The starting design is a nanobody (VHH) of 121 residues, set against a KfrA N-terminal DNA-binding domain-containing protein from Betaproteobacteria. The target sequence may cover just one domain. Every structure and outcome here is a computed estimate, untested by experiment.

Target sequence: MLARLLRRLLGRQRPLPPASPEERARRLIAAIDAGGIPLNPIALNRLARELGLEVSRQARPEETVARIRALVARL

Starting design: QVQLQESGGGLVQPGGSLRLSCAASGRTSSSYDISWFRQAPGKEREFVAVADPVAGMTFYADSVQGRFTVSRDDAKNTVYLQMNSLKPEDTAVYYCAITKYYSYGRSKHYWGQGTQVTVSS

The two are predicted to dock like this:
């Protein structure tokens, strides 16, 4: 592998496609652990479903976060 | 490597507004979050806000919800913090940070220099 390949990977400043559900889960948990409160519970449930979780209409957001946290710990 | 430069701090009266800017330069091609933290005298640095540009989800500390708004200008590679209804308790050095994410839920913050916000009664 040449130094030119590494420069390509490091040197581009472009809009990126949406991150994977796994990467978005890491970001969610890091923000919550830093003290943030998510303001979009619809987006939370959508992310959980993209990760393969069943989200009931009666589940509290705290429970969904805990399940996502468990997945992030395994990634 | 990425460099962060905060600006827009200053002295403001209670109830006033300020807009902070965080310009990122260097290599930011990875999907990094740029977030805001603050540190008041004698206190630990605390989270303020982040916009996750790839998830469409925003996060705010409870103490600033409804008063502060985070936004991005991707063309300028700049993140903003609009601070409204400022209170003396908001007095702090405000930092922007890039968060790198690692396996097993680990993360690291890379900090800017900070900009002083003073809300005097």

Numbering runs sequentially along each chain, not by an antibody scheme. The binder's CDR1 and CDR2 gather around target Arg27, a helix residue that forms salt bridges with binder Asp33 and Asp52. Binder Phe47, Phe59 and Tyr60 lie along the end of that helix and the following loop, from target Ala34 to Leu39. From CDR3, Tyr101 rests against the helix and Tyr104 reaches the target's C-terminus. Each variant is built on the best design so far and compared with it.

## Variant 1: position 104

True or false: Tyr104Ile makes the nanobody a weaker binder?

Prediction: true, it becomes weaker. In CDR3, Tyr104 lies against target Arg74 and Leu75 and shares a backbone hydrogen bond with Leu75. With isoleucine, the binder has no reliable placement. A branched side chain may be a poor substitute for the broad ring. Tyr104 stays.

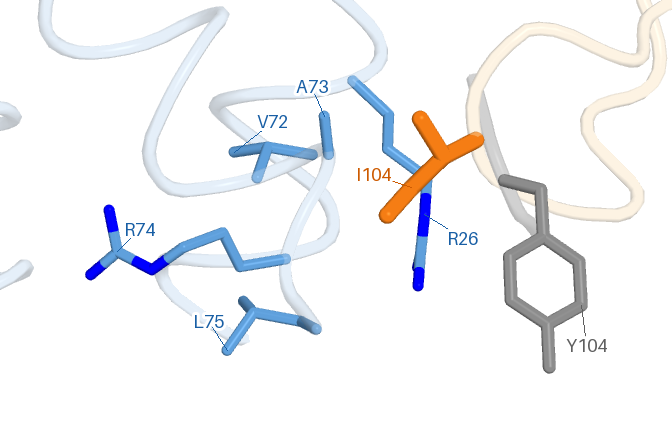
Tyr104Ile near target Arg74 and Leu75, with the old side chain gray, the new one orange and target residues blue. Throughout, dashed lines are the polar contacts of just the one model drawn; some don't hold up in repeat predictions, and the text doesn't count them.

## Variant 2: position 101

Would the Tyr101Glu variant outcompete the best design so far?

Prediction: no, it would plausibly lose. The CDR3 tyrosine covers target Arg26, Arg27 and Ala30. Glutamate might seem a natural partner for arginines, yet the modeled pose becomes uncertain, suggesting that the ring's packing is useful in this design. The starting design stands.

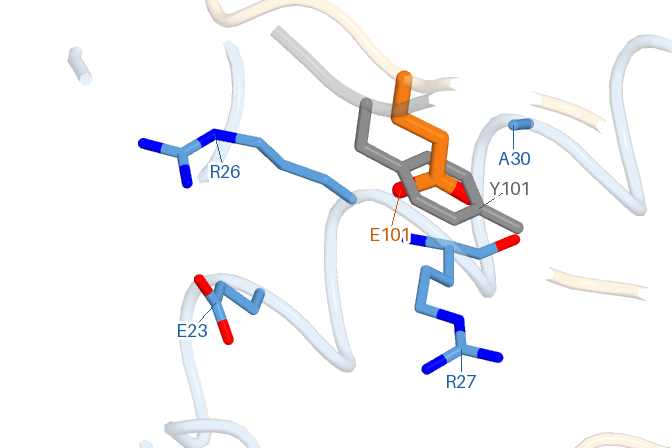
Tyr101Glu beside target Arg26, Arg27 and Ala30.

## Variant 3: position 27

What does Arg27Tyr, in the binder's CDR1, do to the strength of the complex?

Prediction: nothing notable. The binder's own Arg27 makes no lasting contact with the target, and neither does tyrosine, which probably explains the indifference. The mutation is not kept.

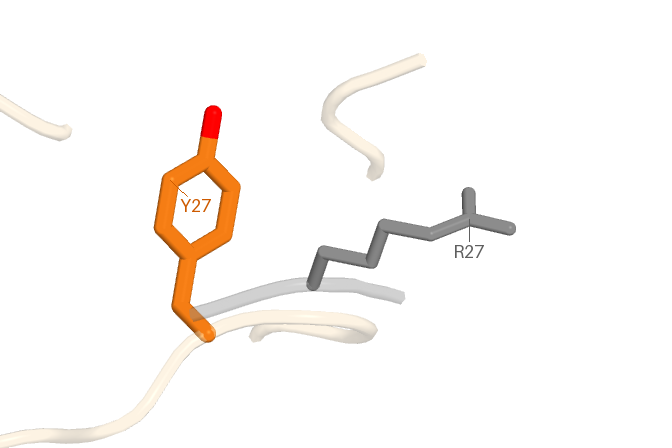
Binder Arg27Tyr, with the old binder laid onto the new pose and no target residue close enough to draw.

## Variant 4: positions 29, 55, 56 and 101

Is the combination of Ser29Thr, Ala55Val, Gly56Glu and Tyr101Glu affinity-enhancing, affinity-reducing or neutral?

Prediction: affinity-enhancing. The pose shifts. In CDR2, Val55 keeps alanine's contact with target Arg24 and also reaches Arg27, while binder Tyr102 gains packing and a hydrogen bond with Arg27. Binder Thr29, Glu56 and Glu101 have no steady partners. Binder Asp33 stops packing against Arg27, and Tyr104 loses its backbone bond to target Leu75.

No single mutation can take the credit. Tyr101Glu, unfavorable alone, may be tolerable because Tyr102 now attends to the arginine. All four mutations carry forward.

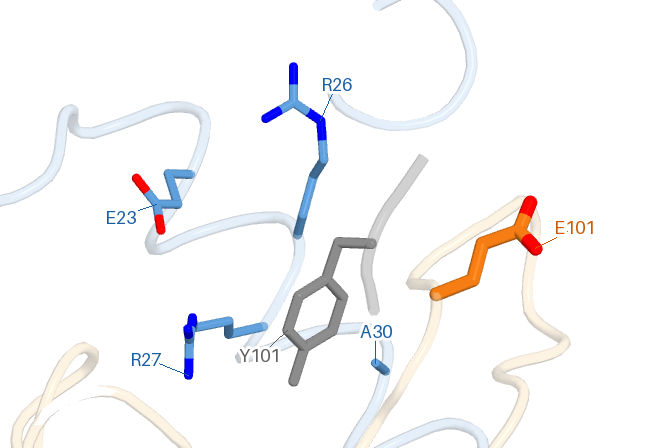
Tyr101Glu with target Glu23, Arg26, Arg27 and Ala30.

## Variant 5: positions 31, 52, 55 and 104

True or false: Ser31Gly, Asp52Tyr, Val55Asn and Tyr104Ile together weaken binding?

Prediction: true, and by a lot. No dependable pose emerges. Before the mutations, binder Ser31 grazes target Arg27, Asp52 forms a salt bridge with it, Val55 leans on Arg24 and Arg27, and Tyr104 rests on Ala73. Removing both charge and nonpolar surface around Arg27 is a plausible cause, though the effects cannot be separated. None is kept.

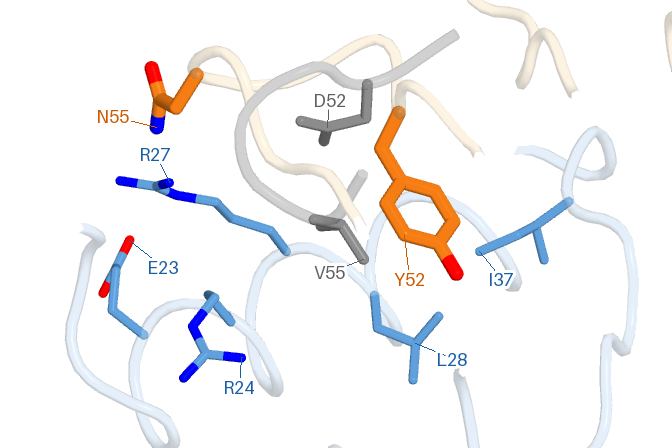
Asp52Tyr and Val55Asn near target Arg24, Arg27 and Leu28.

## Variant 6: position 104

Would the Tyr104Gly variant beat the best design so far to the target?

Prediction: no, it would lose badly. Glycine removes the ring that meets target Ala73, and the binder no longer settles convincingly. That contact seems modest for such a loss, so tyrosine may also help shape CDR3, which glycine would loosen. Tyr104 remains.

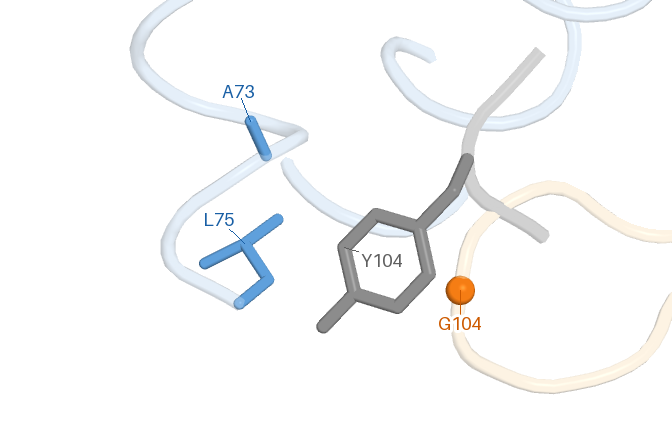
Tyr104Gly beside target Ala73 and Leu75.

## Variant 7: position 31

What does Ser31Thr do to the strength of the complex?

Prediction: it strengthens it. Serine only brushes target Arg27, and threonine has no steady contact, so the effect looks indirect. Binder Tyr32 gains packing with target Pro17 and a backbone hydrogen bond to Arg27, and binder Pro53 meets target Leu16, although binder Met57 leaves target Pro38. The branched threonine may settle CDR1 into a more useful shape. It is kept.

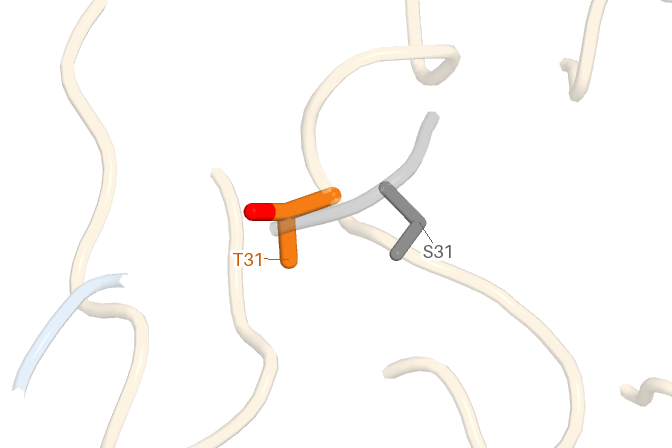
Ser31Thr, with the old binder laid onto the new pose and no target residue near enough to show.

## Variant 8: positions 33, 53, 101 and 104

Do Asp33Gln, Pro53Thr, Glu101Asp and Tyr104Glu together enhance affinity, reduce it or leave it unchanged?

Prediction: they reduce it sharply. Neutral Gln33 merely skims target Arg27, where aspartate makes a salt bridge. Binder Thr53 loses target Leu16, Glu104 loses Ala73, and position 101 still has no steady partner. Binder Tyr32 also lets go of Pro17 and Arg27. Any of these losses could contribute, and the set is dropped.

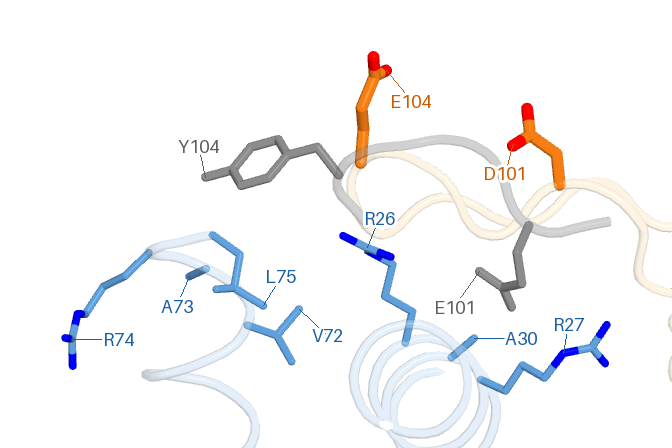
Tyr104Glu and Glu101Asp with target Arg26, Arg27, Ala30 and Val72 through Leu75.

## Variant 9: position 33

True or false: Asp33Tyr on its own makes a weaker binder?

Prediction: true, far weaker. Tyrosine cannot reproduce this CDR1 aspartate's salt bridge with target Arg27, and the complex has no trustworthy arrangement. This isolated change suggests that position 33 needs a compact, negatively charged side chain. Asp33 is retained.

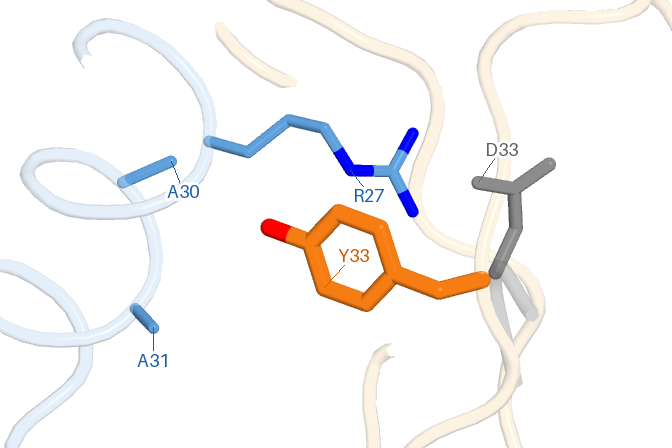
Asp33Tyr, laid onto the earlier design's pose, near target Arg27, Ala30 and Ala31.

## Variant 10: positions 33, 53, 104 and 107

Would a variant with Asp33Tyr, Pro53Met, Tyr104Phe and Ser107Gly outcompete the best design so far?

Prediction: no, it would fall far behind. Its placement is uncertain. The mutations remove the salt bridge to target Arg27 and alter residues that touch target Leu16, Ala73 and, lightly, Ala30. Asp33Tyr alone could account for the result, so we learn little about the others. All are discarded.

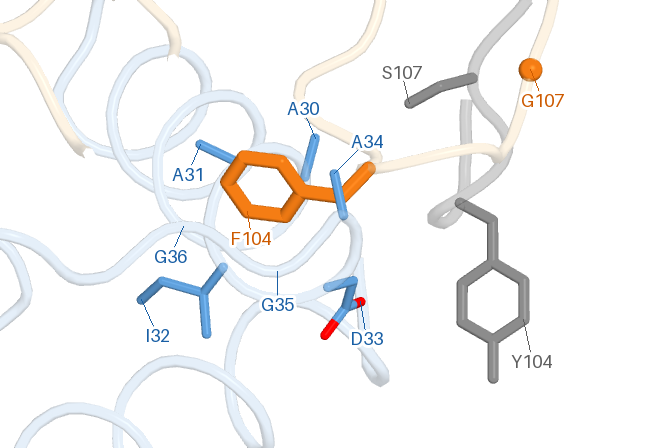
Tyr104Phe and Ser107Gly, laid onto the earlier design's pose, with target Ala30 through Gly36.

## Variant 11: positions 50 and 54

What do Val50Phe and Val54Ile do to the strength of the complex?

Prediction: they strengthen it. Both enlarge nonpolar side chains in CDR2. Val50 has no steady contact, whereas phenylalanine just reaches target Arg27 and Ala31. Ile54 lies against target Arg24 and Arg27, as valine does. The extra bulk may fit more snugly along the arginines' hydrocarbon stems, but neither mutation is tested alone. Both join the design.

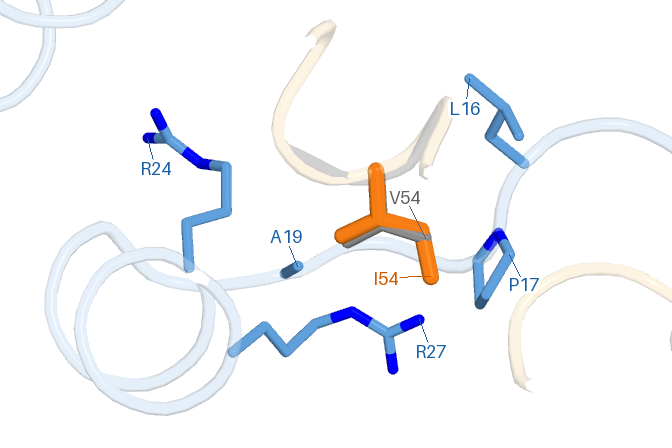
Val54Ile among target Leu16, Pro17, Ala19, Arg24 and Arg27.

## Variant 12: positions 32, 53, 54 and 55

Is the set Tyr32His, Pro53Ile, Ile54Ser and Val55Ile affinity-enhancing, affinity-reducing or neutral?

Prediction: strongly affinity-reducing. Binder Tyr32 and Pro53 sit against target Leu16, while Ile54 and Val55 cover Arg24 and Arg27. With all four replaced, no clear pose is found. Small, polar serine would offer less packing, and losing proline could reshape CDR2, but the cause is unresolved. The set is rejected.

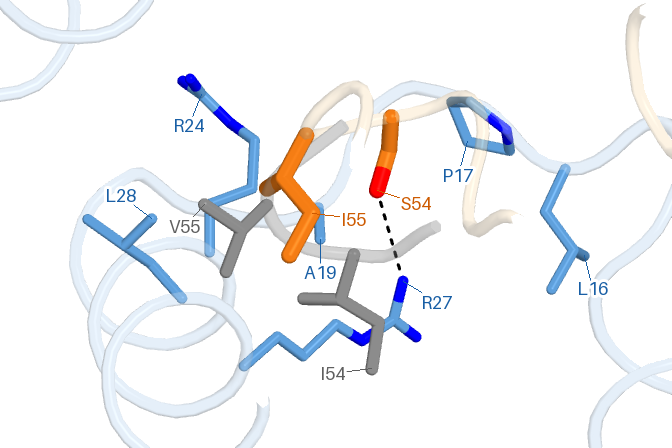
Val55Ile and Ile54Ser near target Leu16, Arg24, Arg27 and Leu28.

## Variant 13: position 56

True or false: Glu56Ile weakens the binder's hold on the target?

Prediction: true, greatly. Glu56 in CDR2 has no steady contact when first introduced, but in the best design so far it makes a salt bridge with target Arg46 and a backbone hydrogen bond to Asn40. Isoleucine leaves the pose in doubt, probably because it cannot pair with the arginine's charge. Glu56 stays.

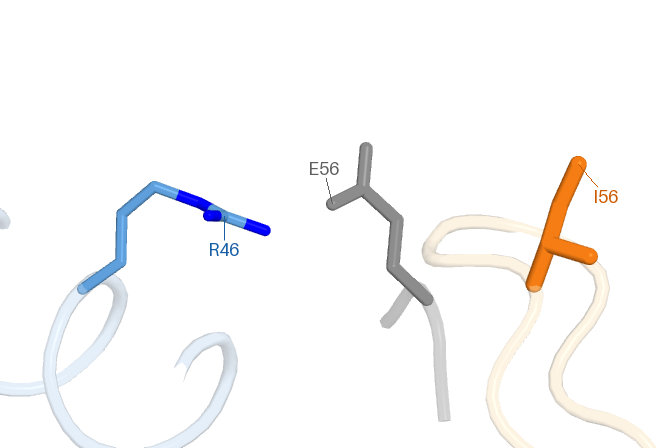
Glu56Ile, laid onto the earlier design's pose, beside target Arg46.

## Variant 14: positions 33, 53, 59 and 101

Would Asp33Trp, Pro53Ile, Phe59Trp and Glu101Pro together give the stronger competitor?

Prediction: no, a much weaker one, without a credible pose. Binder Phe59 nestles among target Leu28, Ala31, Gly36, Ile37 and Pro38, where tryptophan might be too large. However, the variant also gives up Asp33's salt bridge and changes residues touching target Leu16 and grazing Ala30, so Phe59Trp cannot be judged alone. Nothing carries forward.

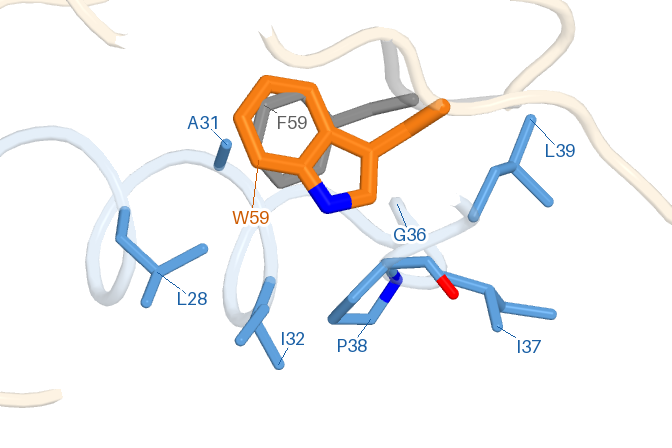
Phe59Trp among target Leu28, Ala31, Ile32 and Gly36 through Leu39.

## Variant 15: positions 32, 52, 53 and 58

What do Tyr32Phe, Asp52Met, Pro53Tyr and Thr58Pro do to the complex?

Prediction: they weaken it severely. The binder's position becomes unreliable. Methionine cannot keep Asp52's salt bridge with target Arg27. Proline, lacking an amide hydrogen, may disrupt Thr58's backbone bond with target Leu39. The other mutations alter the surface facing target Leu16 and Pro17. The blame cannot be divided, and none is adopted.

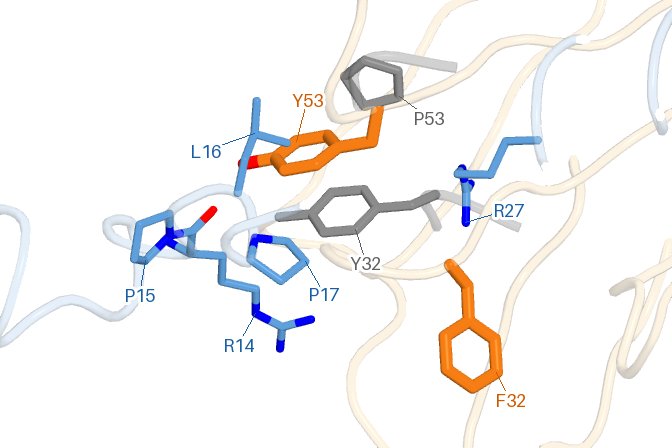
Pro53Tyr and Tyr32Phe, laid onto the earlier design's pose, with target Arg14 through Pro17 and Arg27.

## Variant 16: positions 29 and 56

Does pairing Thr29Lys with Glu56Ile raise affinity, lower it or make no difference?

Prediction: it lowers it greatly, leaving no well-defined pose. Binder Thr29 lightly touches target Arg14, which could repel lysine. But Glu56Ile, which removes the salt bridge to target Arg46, already causes a large predicted loss alone. We can say only that lysine does not rescue it. The pair is set aside.

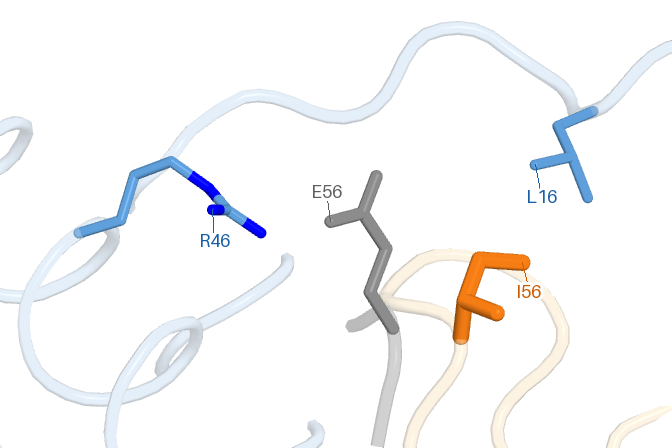
Glu56Ile, laid onto the earlier design's pose, with target Leu16 and Arg46.

## Variant 17: position 108

True or false: Lys108Tyr makes the nanobody a weaker binder?

Prediction: false, it becomes stronger. Neither residue at this CDR3 position touches the target steadily, so contacts do not explain the gain. Removing a positive charge may help against an arginine-rich target, but that is speculation. Tyr108 is kept.

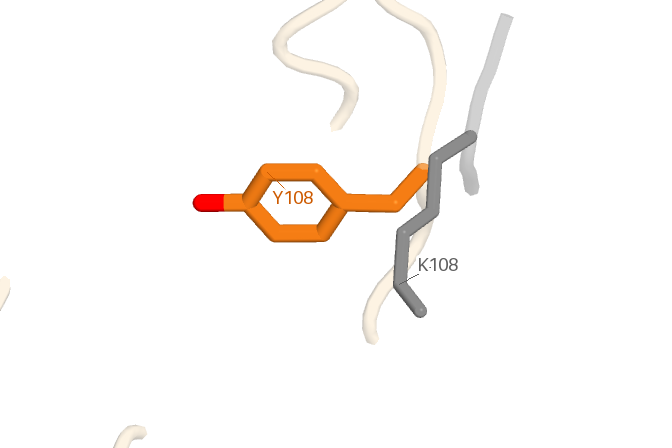
Lys108Tyr, with no target residue close enough to draw.

## What the predictions favor

The best design overall is variant 17, carrying Ser29Thr, Ser31Thr, Val50Phe, Val54Ile, Ala55Val, Gly56Glu, Tyr101Glu and Lys108Tyr. It is predicted to bind far better than the starting design, with a confidently modeled interface.

Final design: QVQLQESGGGLVQPGGSLRLSCAASGRTTSTYDISWFRQAPGKEREFVAFADPIVEMTFYADSVQGRFTVSRDDAKNTVYLQMNSLKPEDTAVYYCAITKEYSYGRSYHYWGQGTQVTVSS

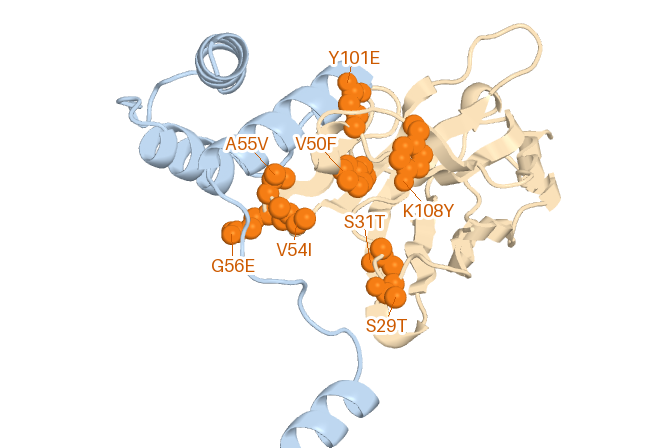
The final complex, with the target pale blue, the binder pale orange and side chains that differ from the start as orange spheres.

The predictions favor a binder that meets the target's arginines with both charge and packing. Target Arg27 is the hub, pairing with binder Asp33 and Asp52, hydrogen bonding with Tyr32 and packing against Tyr102. Nonpolar Ile54 and Val55 cover both Arg27 and Arg24, and binder Glu56 pairs with target Arg46.

The neighboring surface suits hydrophobic side chains and backbone pairing. Binder Phe47 covers target Ala34 through Gly36, Met57 meets Leu28, Ala43 and Leu44, and Phe59 sits between the helix and the following loop. Binder Thr58 and Tyr60 form backbone hydrogen bonds with that loop at Leu39 and Ile37. Threonine at binder position 31 and tyrosine at 108 appear to help indirectly.

Above all, the predictions argue against removing the acids at binder positions 33 and 56, where single mutations are very costly. They also discourage replacing Tyr104, even though it is not among the final design's main contacts. Changes to Asp52 and Pro53 appear only in unfavorable combinations, so those positions call for caution on weaker evidence.